Mutating a nanobody against a TetR family regulator

The target was a TetR family transcriptional regulator from Junduvirus, possibly a single domain of it.

Target sequence: MTPVSYTNLNKLLLIRDIQDIAKTYINDDRSCRWIWKNKIADVYHIGYVTFMNYISVPSINAKIDEAIAKRESLNTKFKY

Starting nanobody, numbered sequentially along the chain: QVQLVESGGGLVQAGGSLRLSCAASGNIFGFRVWGWYRQTPGSQRELVATIESKNPNKAGNTNYVDSVKGRFTISGDNAKNTVYLQMSSLKPEDTAVYYCNLLLFDKETNWLESYWGQGTQVTVSS

Folding the sequences together gives this model.
Amino acid sequence: MTPVSYTNLNKLLLIRDIQDIAKTYINDDRSCRWIWKNKIADVYHIGYVTFMNYISVPSINAKIDEAIAKRESLNTKFKY
Amino acid sequence: QVQLVESGGGLVQAGGSLRLSCAASGNIFGFRVWGWYRQTPGSQRELVATIESKNPNKAGNTNYVDSVKGRFTISGDNAKNTVYLQMSSLKPEDTAVYYCNLLLFDKETNWLESYWGQGTQVTVSS
């Protein structure tokens, strides 16, 4: 498994937002290129290749959960 | 759980051809977008080609990046849960690890998942 790795929480949240749009609009009549052109490019200012990289990121919610847990662990590390 | 296995990579002379295959195991359902990506060390992966298929009995919509148009052909065999990349007129700059990707969309559950293979090395010598 060797997709482009994204570990920054803000980036992961952006990727999830873009995946949610792709899930909403994909159907028999709307390709990934159509979704990118009509729903993504002008709002998020990313190219088609970047869009495809983002929707191909696996297990986005697990990655977000890991990033949140890491940040919370660092915060509690300094309480005492 | 879906697992993808790529095959068909190797060493080939410039101008030569290779055919990559990617077979999926497990339960495949919903709208399918198959993709081939490639990556060289120190760079981000690059999209090469996609084929979209909603119906196992229909030809899928294909897309290619400009650098491979006319040389590479993506195709699918829905009965075998397999996607292919026929690579012709290979150039040294096509040298990379090639990865298979499968995106599955299920409209009933508003669900998307992405599966990646382990990659297969393609080396094009001059």
């Amino acid at each position: 498994m060797t997709p482009v790795s994204y570990t920054n929480l803000n980036k992961l949240l952006l990727i999830r937002d873009i995946q949610d749009i792709a899930k909403t609009y994909i159907n028999d009549d709307r390709s990934c290129r159509w979704i990118w052109k009509n729903k993504i490019a002008d709002v998020y200012h990313i190219g088609y290749v970047t869009f495809m990289n983002y929707i191909s990121v696996p297990s986005i919610n697990a990655k977000i959960d890991e990033a949140i847990a890491k940040r919370e662990s660092l915060n509690t590390k300094f309480k005492y | 759980q879906v697992q993808l296995v790529e095959s068909g990579g190797g060493l080939v002379q410039a101008g030569g051809s290779l055919r990559l295959s990617c077979a999926a195991s497990g339960n495949i359902f919903g709208f399918r977008v198959w993709g081939w990506y490639r990556q060289t060390p120190g760079s981000q992966r690059e999209l090469v080609a996609t084929i979209e298929s909603k119906n196992p009995n229909k030809a899928g919509n294909t897309n290619y990046v400009d650098s491979v148009k006319g040389r590479f052909t993506i195709s699918g065999d829905n009965a075998k849960n397999t996607v292919y990349l026929q690579m012709s007129s290979l150039k040294p700059e096509d040298t990379a690890v090639y990865y298979c990707n499968l995106l599955l969309f299920d409209k009933e559950t508003n669900w998307l998942e992405s599966y990646w293979g382990q990659g297969t090395q393609v080396t094009v010598s001059s």

All structures and binding effects described here were computed predictions, not measurements.

Step 1. L103Y replaced a leucine in the nanobody's CDR3 that rested against target I55 and S56. Predicted affinity was far lower, so the starting design remained the parent sequence. No reliable binding pose emerged, perhaps because this site did not tolerate a bulky ring with a polar tip.

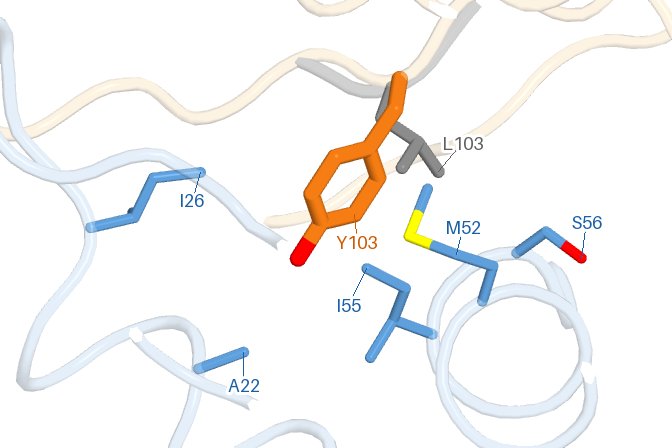
L103Y near target M52, I55 and S56, with the old side chain in gray, the new one in orange and target residues in blue. Only one of the repeated predictions is pictured each time, with dashes for its possible hydrogen bonds; the discussion ignores those that don't recur across predictions.

Step 2. CDR3 residue S114, which hydrogen-bonded to the backbone of target S56 and lay against S56 and P58, was enlarged by S114W. The variant was expected to be a much weaker binder and was dropped. Its placement was uncertain, and tryptophan probably could not fit so close to the target's backbone.

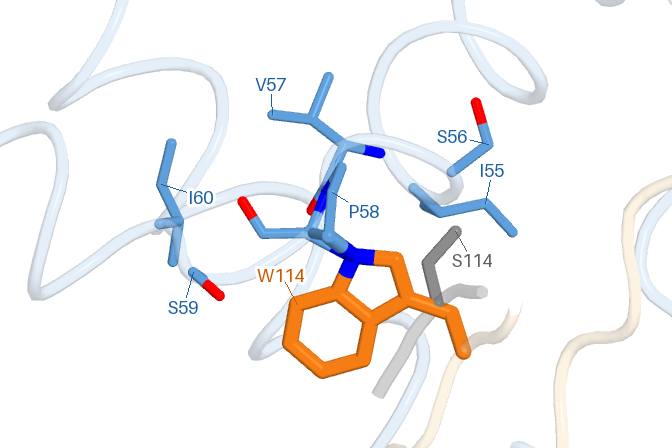
S114W beside target S56, V57 and P58.

Step 3. F31Y altered a CDR1 ring touching target I26, while L112I altered a CDR3 leucine touching target Q19 and K23. Predicted affinity fell, and neither mutation was kept. Y31 additionally reached target N27, and I112 retained both of leucine's partners, so the contacts did not explain the decline.

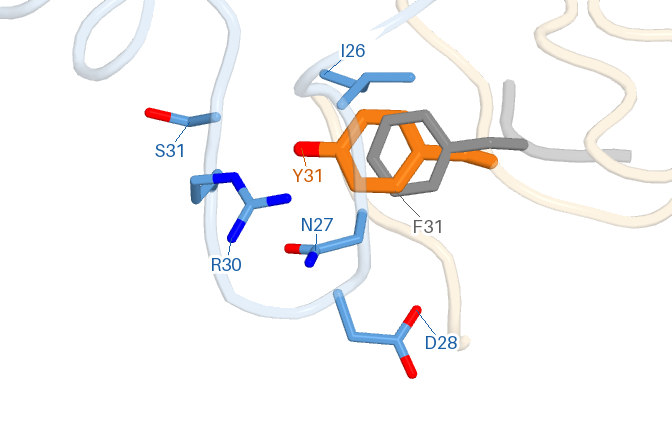
F31Y with target I26, N27 and D28.

Step 4. K54G removed a CDR2 lysine that leaned on target D28 and hydrogen-bonded to its backbone. Predicted affinity was about the same, and the parent sequence stayed. Glycine only grazed D28, but nanobody K58 formed a salt bridge with target D29, which may have compensated.

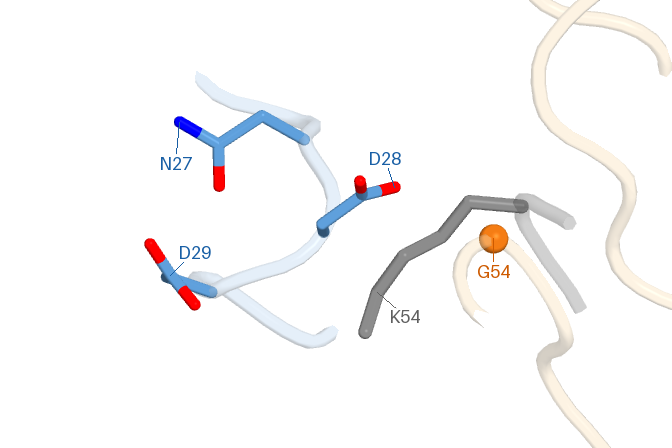
K54G near target N27, D28 and D29.

Step 5. K54G, at the contact with target D28, was combined with F29S, at a CDR1 position with no lasting contact, and F105L, at a CDR3 ring covering target A22, K23 and I26. This rejected variant was expected to bind far more weakly. S29 and G54 made no stable contacts, and L105 reached only I26. The reduced hydrophobic coverage was a plausible cause, though it was not tested alone.

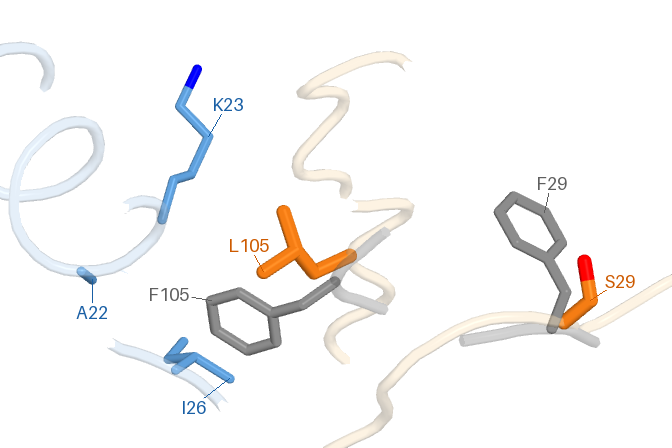
F105L and F29S, shown with target A22, K23 and I26.

Step 6. K54I, L103P and S114G changed the residues facing target D28, I55/S56 and S56/P58, respectively. Predicted affinity dropped steeply, and all were discarded. The model found no dependable pose. Proline restricts a backbone and glycine loosens it, so either might have distorted CDR3.

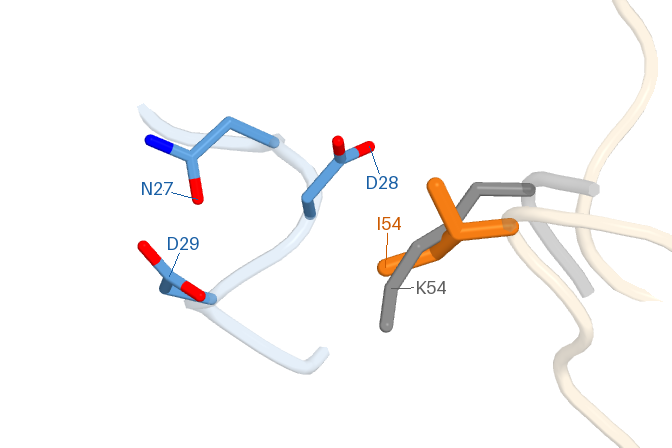
K54I near target N27, D28 and D29, with the variant overlaid on the parent's pose.

Step 7. L103G removed the side chain touching target I55 and S56, alongside R32N in CDR1 and T109G in CDR3, at positions lacking steady contacts. A much weaker binder was predicted, leaving the parent sequence unchanged. Again no clear pose formed. Losing leucine's hydrophobic packing was the likeliest explanation, although the other mutations could have contributed.

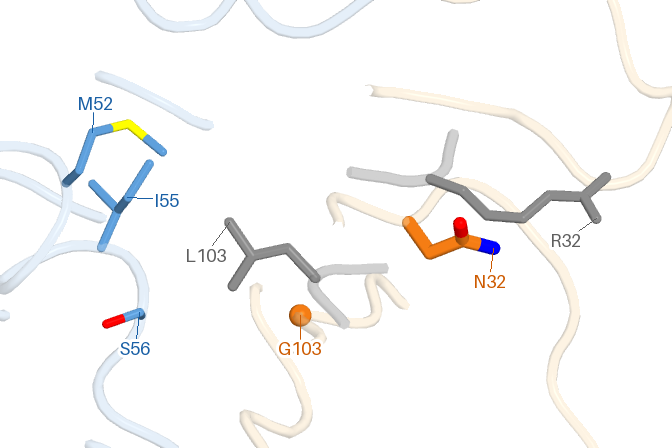
L103G and R32N, shown with target M52, I55 and S56.

Step 8. W111E put an acid in place of a CDR3 tryptophan that only brushed target K23. Predicted affinity was essentially unchanged, and the mutation was not adopted. E111 formed no lasting contact, even with that lysine, suggesting a peripheral position.

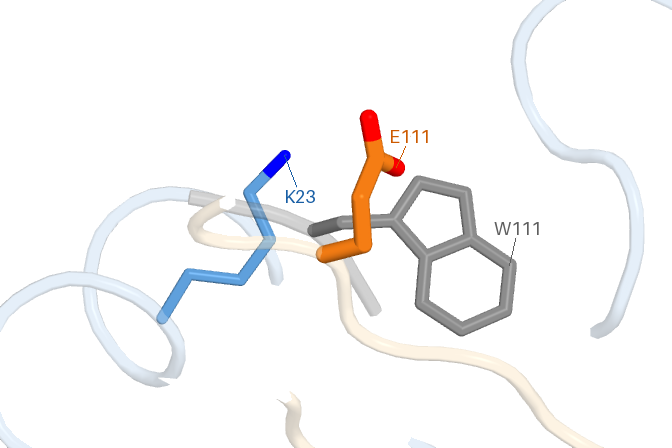
W111E and target K23.

Step 9. L112Y and S114W introduced aromatic rings where leucine had met target Q19 and K23 and serine had met target S56 and P58. The pair was expected to bind much more weakly and was set aside. No trustworthy pose was found. S114W had done the same alone, so little could be learned about Y112.

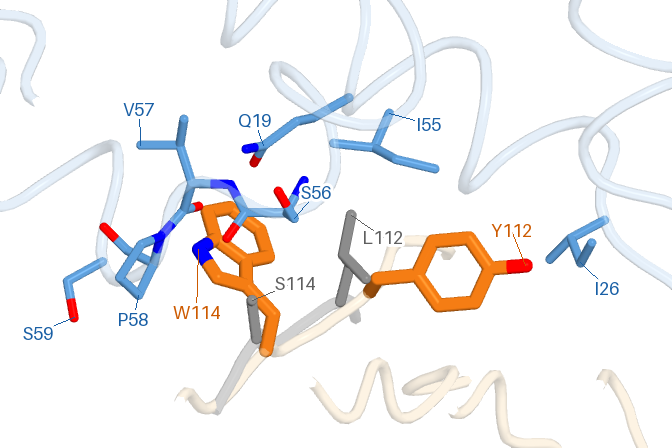
S114W and L112Y near target Q19, I55, S56 and P58, with the variant overlaid on the parent's pose.

Step 10. F31Y, W111Q and L112Y changed the ring on target I26, the tryptophan skimming target K23 and the leucine on target Q19 and K23. Predicted affinity was higher, and this variant became the parent sequence. Y31 spanned target I26, N27 and D28, while Q111 made no stable contact. Y112 kept leucine's partners and added a hydrogen bond to the backbone of target I55. Either tyrosine may have helped by pairing a packing surface with a polar tip, but no mutation was isolated.

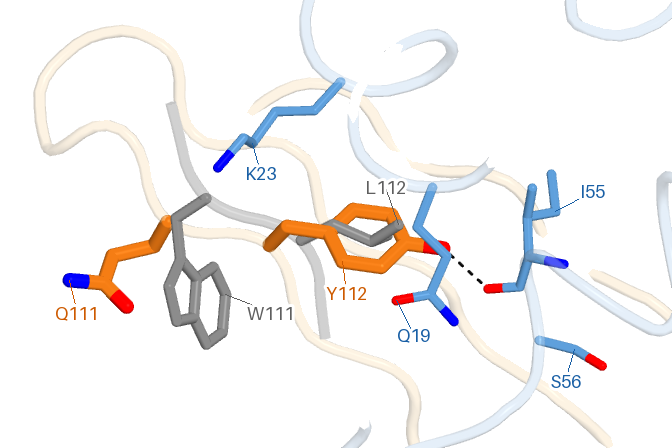
L112Y and W111Q with target Q19, K23, I55 and S56.

Step 11. K54N changed a lysine now only just reaching target D28, Y112G removed the ring contacting target Q19, K23 and I55, and S114K replaced the serine bonded to target S56. Predicted affinity was far lower, and none was retained. The pose was unresolved, possibly because CDR3 lost packing at one position and became crowded at another.

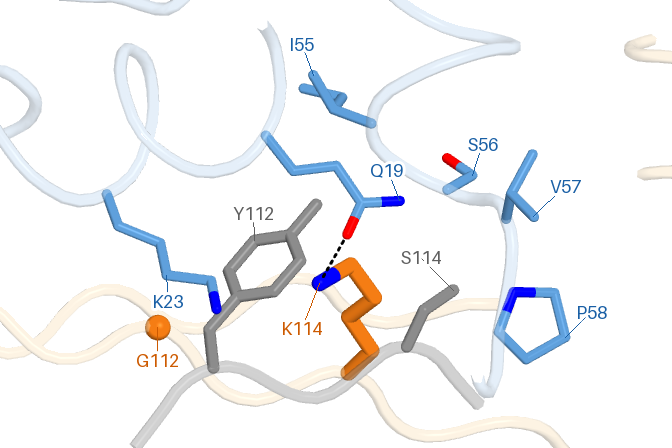
S114K and Y112G near target Q19, K23, S56 and P58.

Step 12. Y31N replaced the ring lying across target I26, N27 and D28, and Y112F removed the hydroxyl bonded to target I55. The variant was expected to be a weaker binder and was not kept. N31 touched I26 and bonded to the N27 backbone, while F112 met target A22, K23 and I55. The pose shifted, and framework L47 exchanged target Y48 and M52 for V49, suggesting a poorer overall fit.

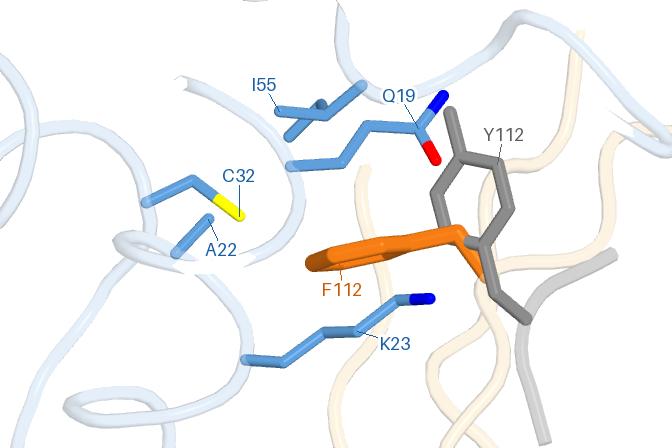
Y112F with target Q19, A22, K23 and I55, with the parent overlaid on the new pose.

Step 13. Y112F was tested alone, again at the tyrosine touching target Q19 and K23 and bonded to I55. Predicted affinity fell sharply, so tyrosine stayed. F112 lay against target A22, K23 and I26, while nanobody V33 lost target C32 and nanobody Y37 lost its bond to the target M52 backbone. An aromatic ring here may have needed the hydroxyl to orient it. Why the accompanying Y31N had softened the loss in step 12 was unclear.

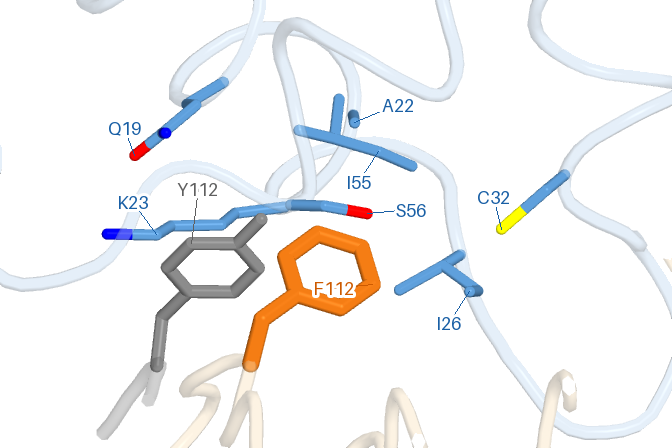
Y112F among target Q19, A22, K23, I26 and I55.

Step 14. T50A shortened a CDR2 threonine grazing target Y48 and M52, and S114A removed the hydroxyl from the serine bonded to target S56. A far weaker binder was predicted, and both mutations were rejected. A50 only brushed M52, while A114 still touched S56 and P58 but made no hydrogen bond. That lost bond probably mattered, although T50A could not be excluded.

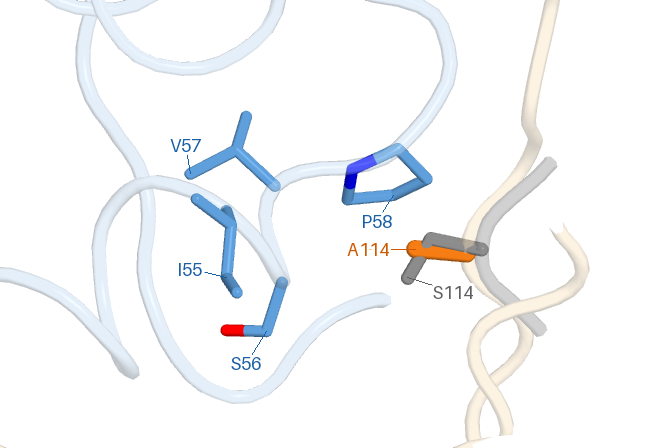
S114A beside target I55, S56 and P58.

Step 15. L103W and Y112W enlarged two CDR3 residues that both contacted target I55, with the tyrosine also touching Q19 and K23. Predicted affinity was much lower, and the parent sequence stood. No convincing pose appeared, consistent with two tryptophans overcrowding neighboring sites.

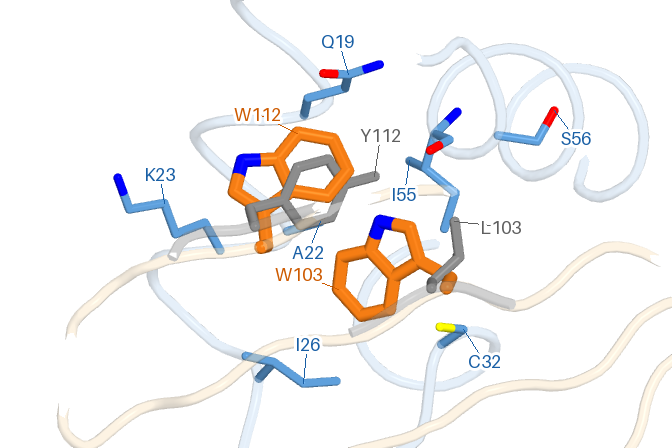
Y112W and L103W near target Q19, K23, I55 and S56.

Step 16. K54S shortened the CDR2 lysine that made only marginal contact with target D28. The variant was expected to be a stronger binder and became the parent sequence. S54 hydrogen-bonded to D28 through both its backbone and its side chain. A short hydroxyl donor apparently suited this aspartate better than a long, flexible lysine or a glycine with no side chain.

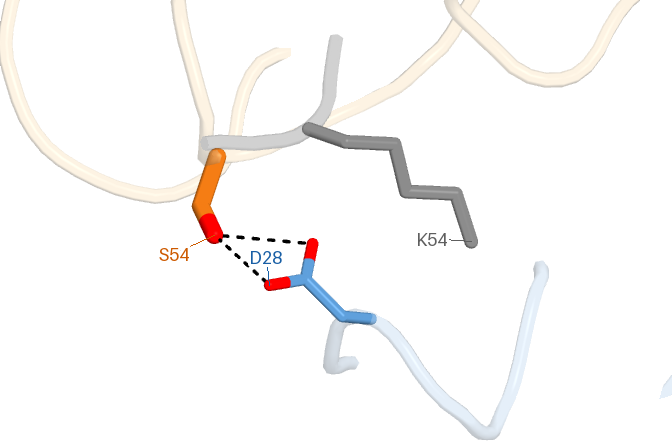
K54S and target D28.

Step 17. R32Q neutralized a CDR1 arginine without steady contacts, and Y112L restored leucine in place of the tyrosine on target Q19, K23 and I55. Predicted affinity rose, and both mutations were carried forward. Q32 made no lasting contact, and L112 touched Q19 and K23 without the bond to I55, which was therefore dispensable with leucine present. The contacts did not account for the gain, and neither mutation could be credited alone.

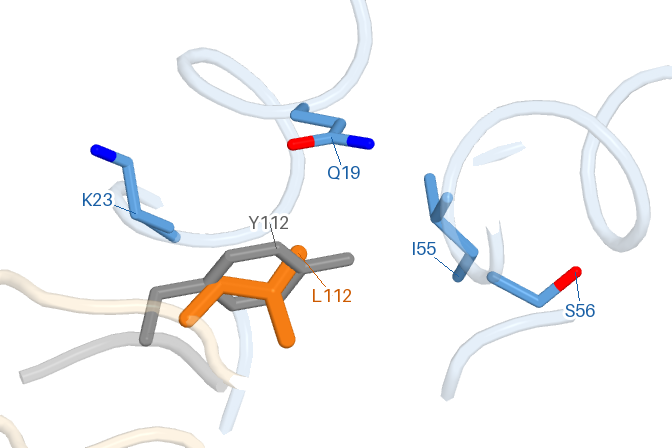
Y112L with target Q19, K23, I55 and S56.

The best design was the variant from step 17: QVQLVESGGGLVQAGGSLRLSCAASGNIFGYQVWGWYRQTPGSQRELVATIESSNPNKAGNTNYVDSVKGRFTISGDNAKNTVYLQMSSLKPEDTAVYYCNLLLFDKETNQLESYWGQGTQVTVSS

It differed from the start by F31Y, R32Q, K54S and W111Q, had a confidently modelled interface and was expected to be a much stronger binder.

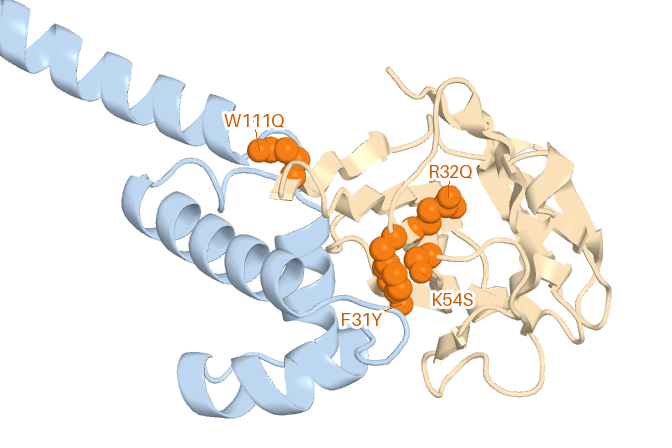
The final complex, with the target in pale blue, the nanobody in pale orange and side chains differing from the start as orange spheres.

For this target, the predictions favored a closely fitted CDR3: leucine at 103 against target I55 and S56, phenylalanine at 105 over target A22, K23 and I26, and a small hydrogen-bonding serine at 114 beside target S56 and P58. Position 112, facing target Q19 and K23, accepted leucine or a hydrogen-bonded tyrosine. Along the target's I26–D28 loop, the favored design had tyrosine at 31 and serine at 54, with the latter's benefit shown on its own. Unmutated V33, L47, E52 and W116 supplied further contacts around target C32, Y48–M52 and S56–P58, while positions 32 and 111 tolerated glutamine. The predictions argued against bulky residues at 103 or 114 and phenylalanine at 112. On the less direct evidence of combined mutations, they also discouraged glycine or proline at the CDR3 contacts, shrinking F105 and removing the S114 hydroxyl.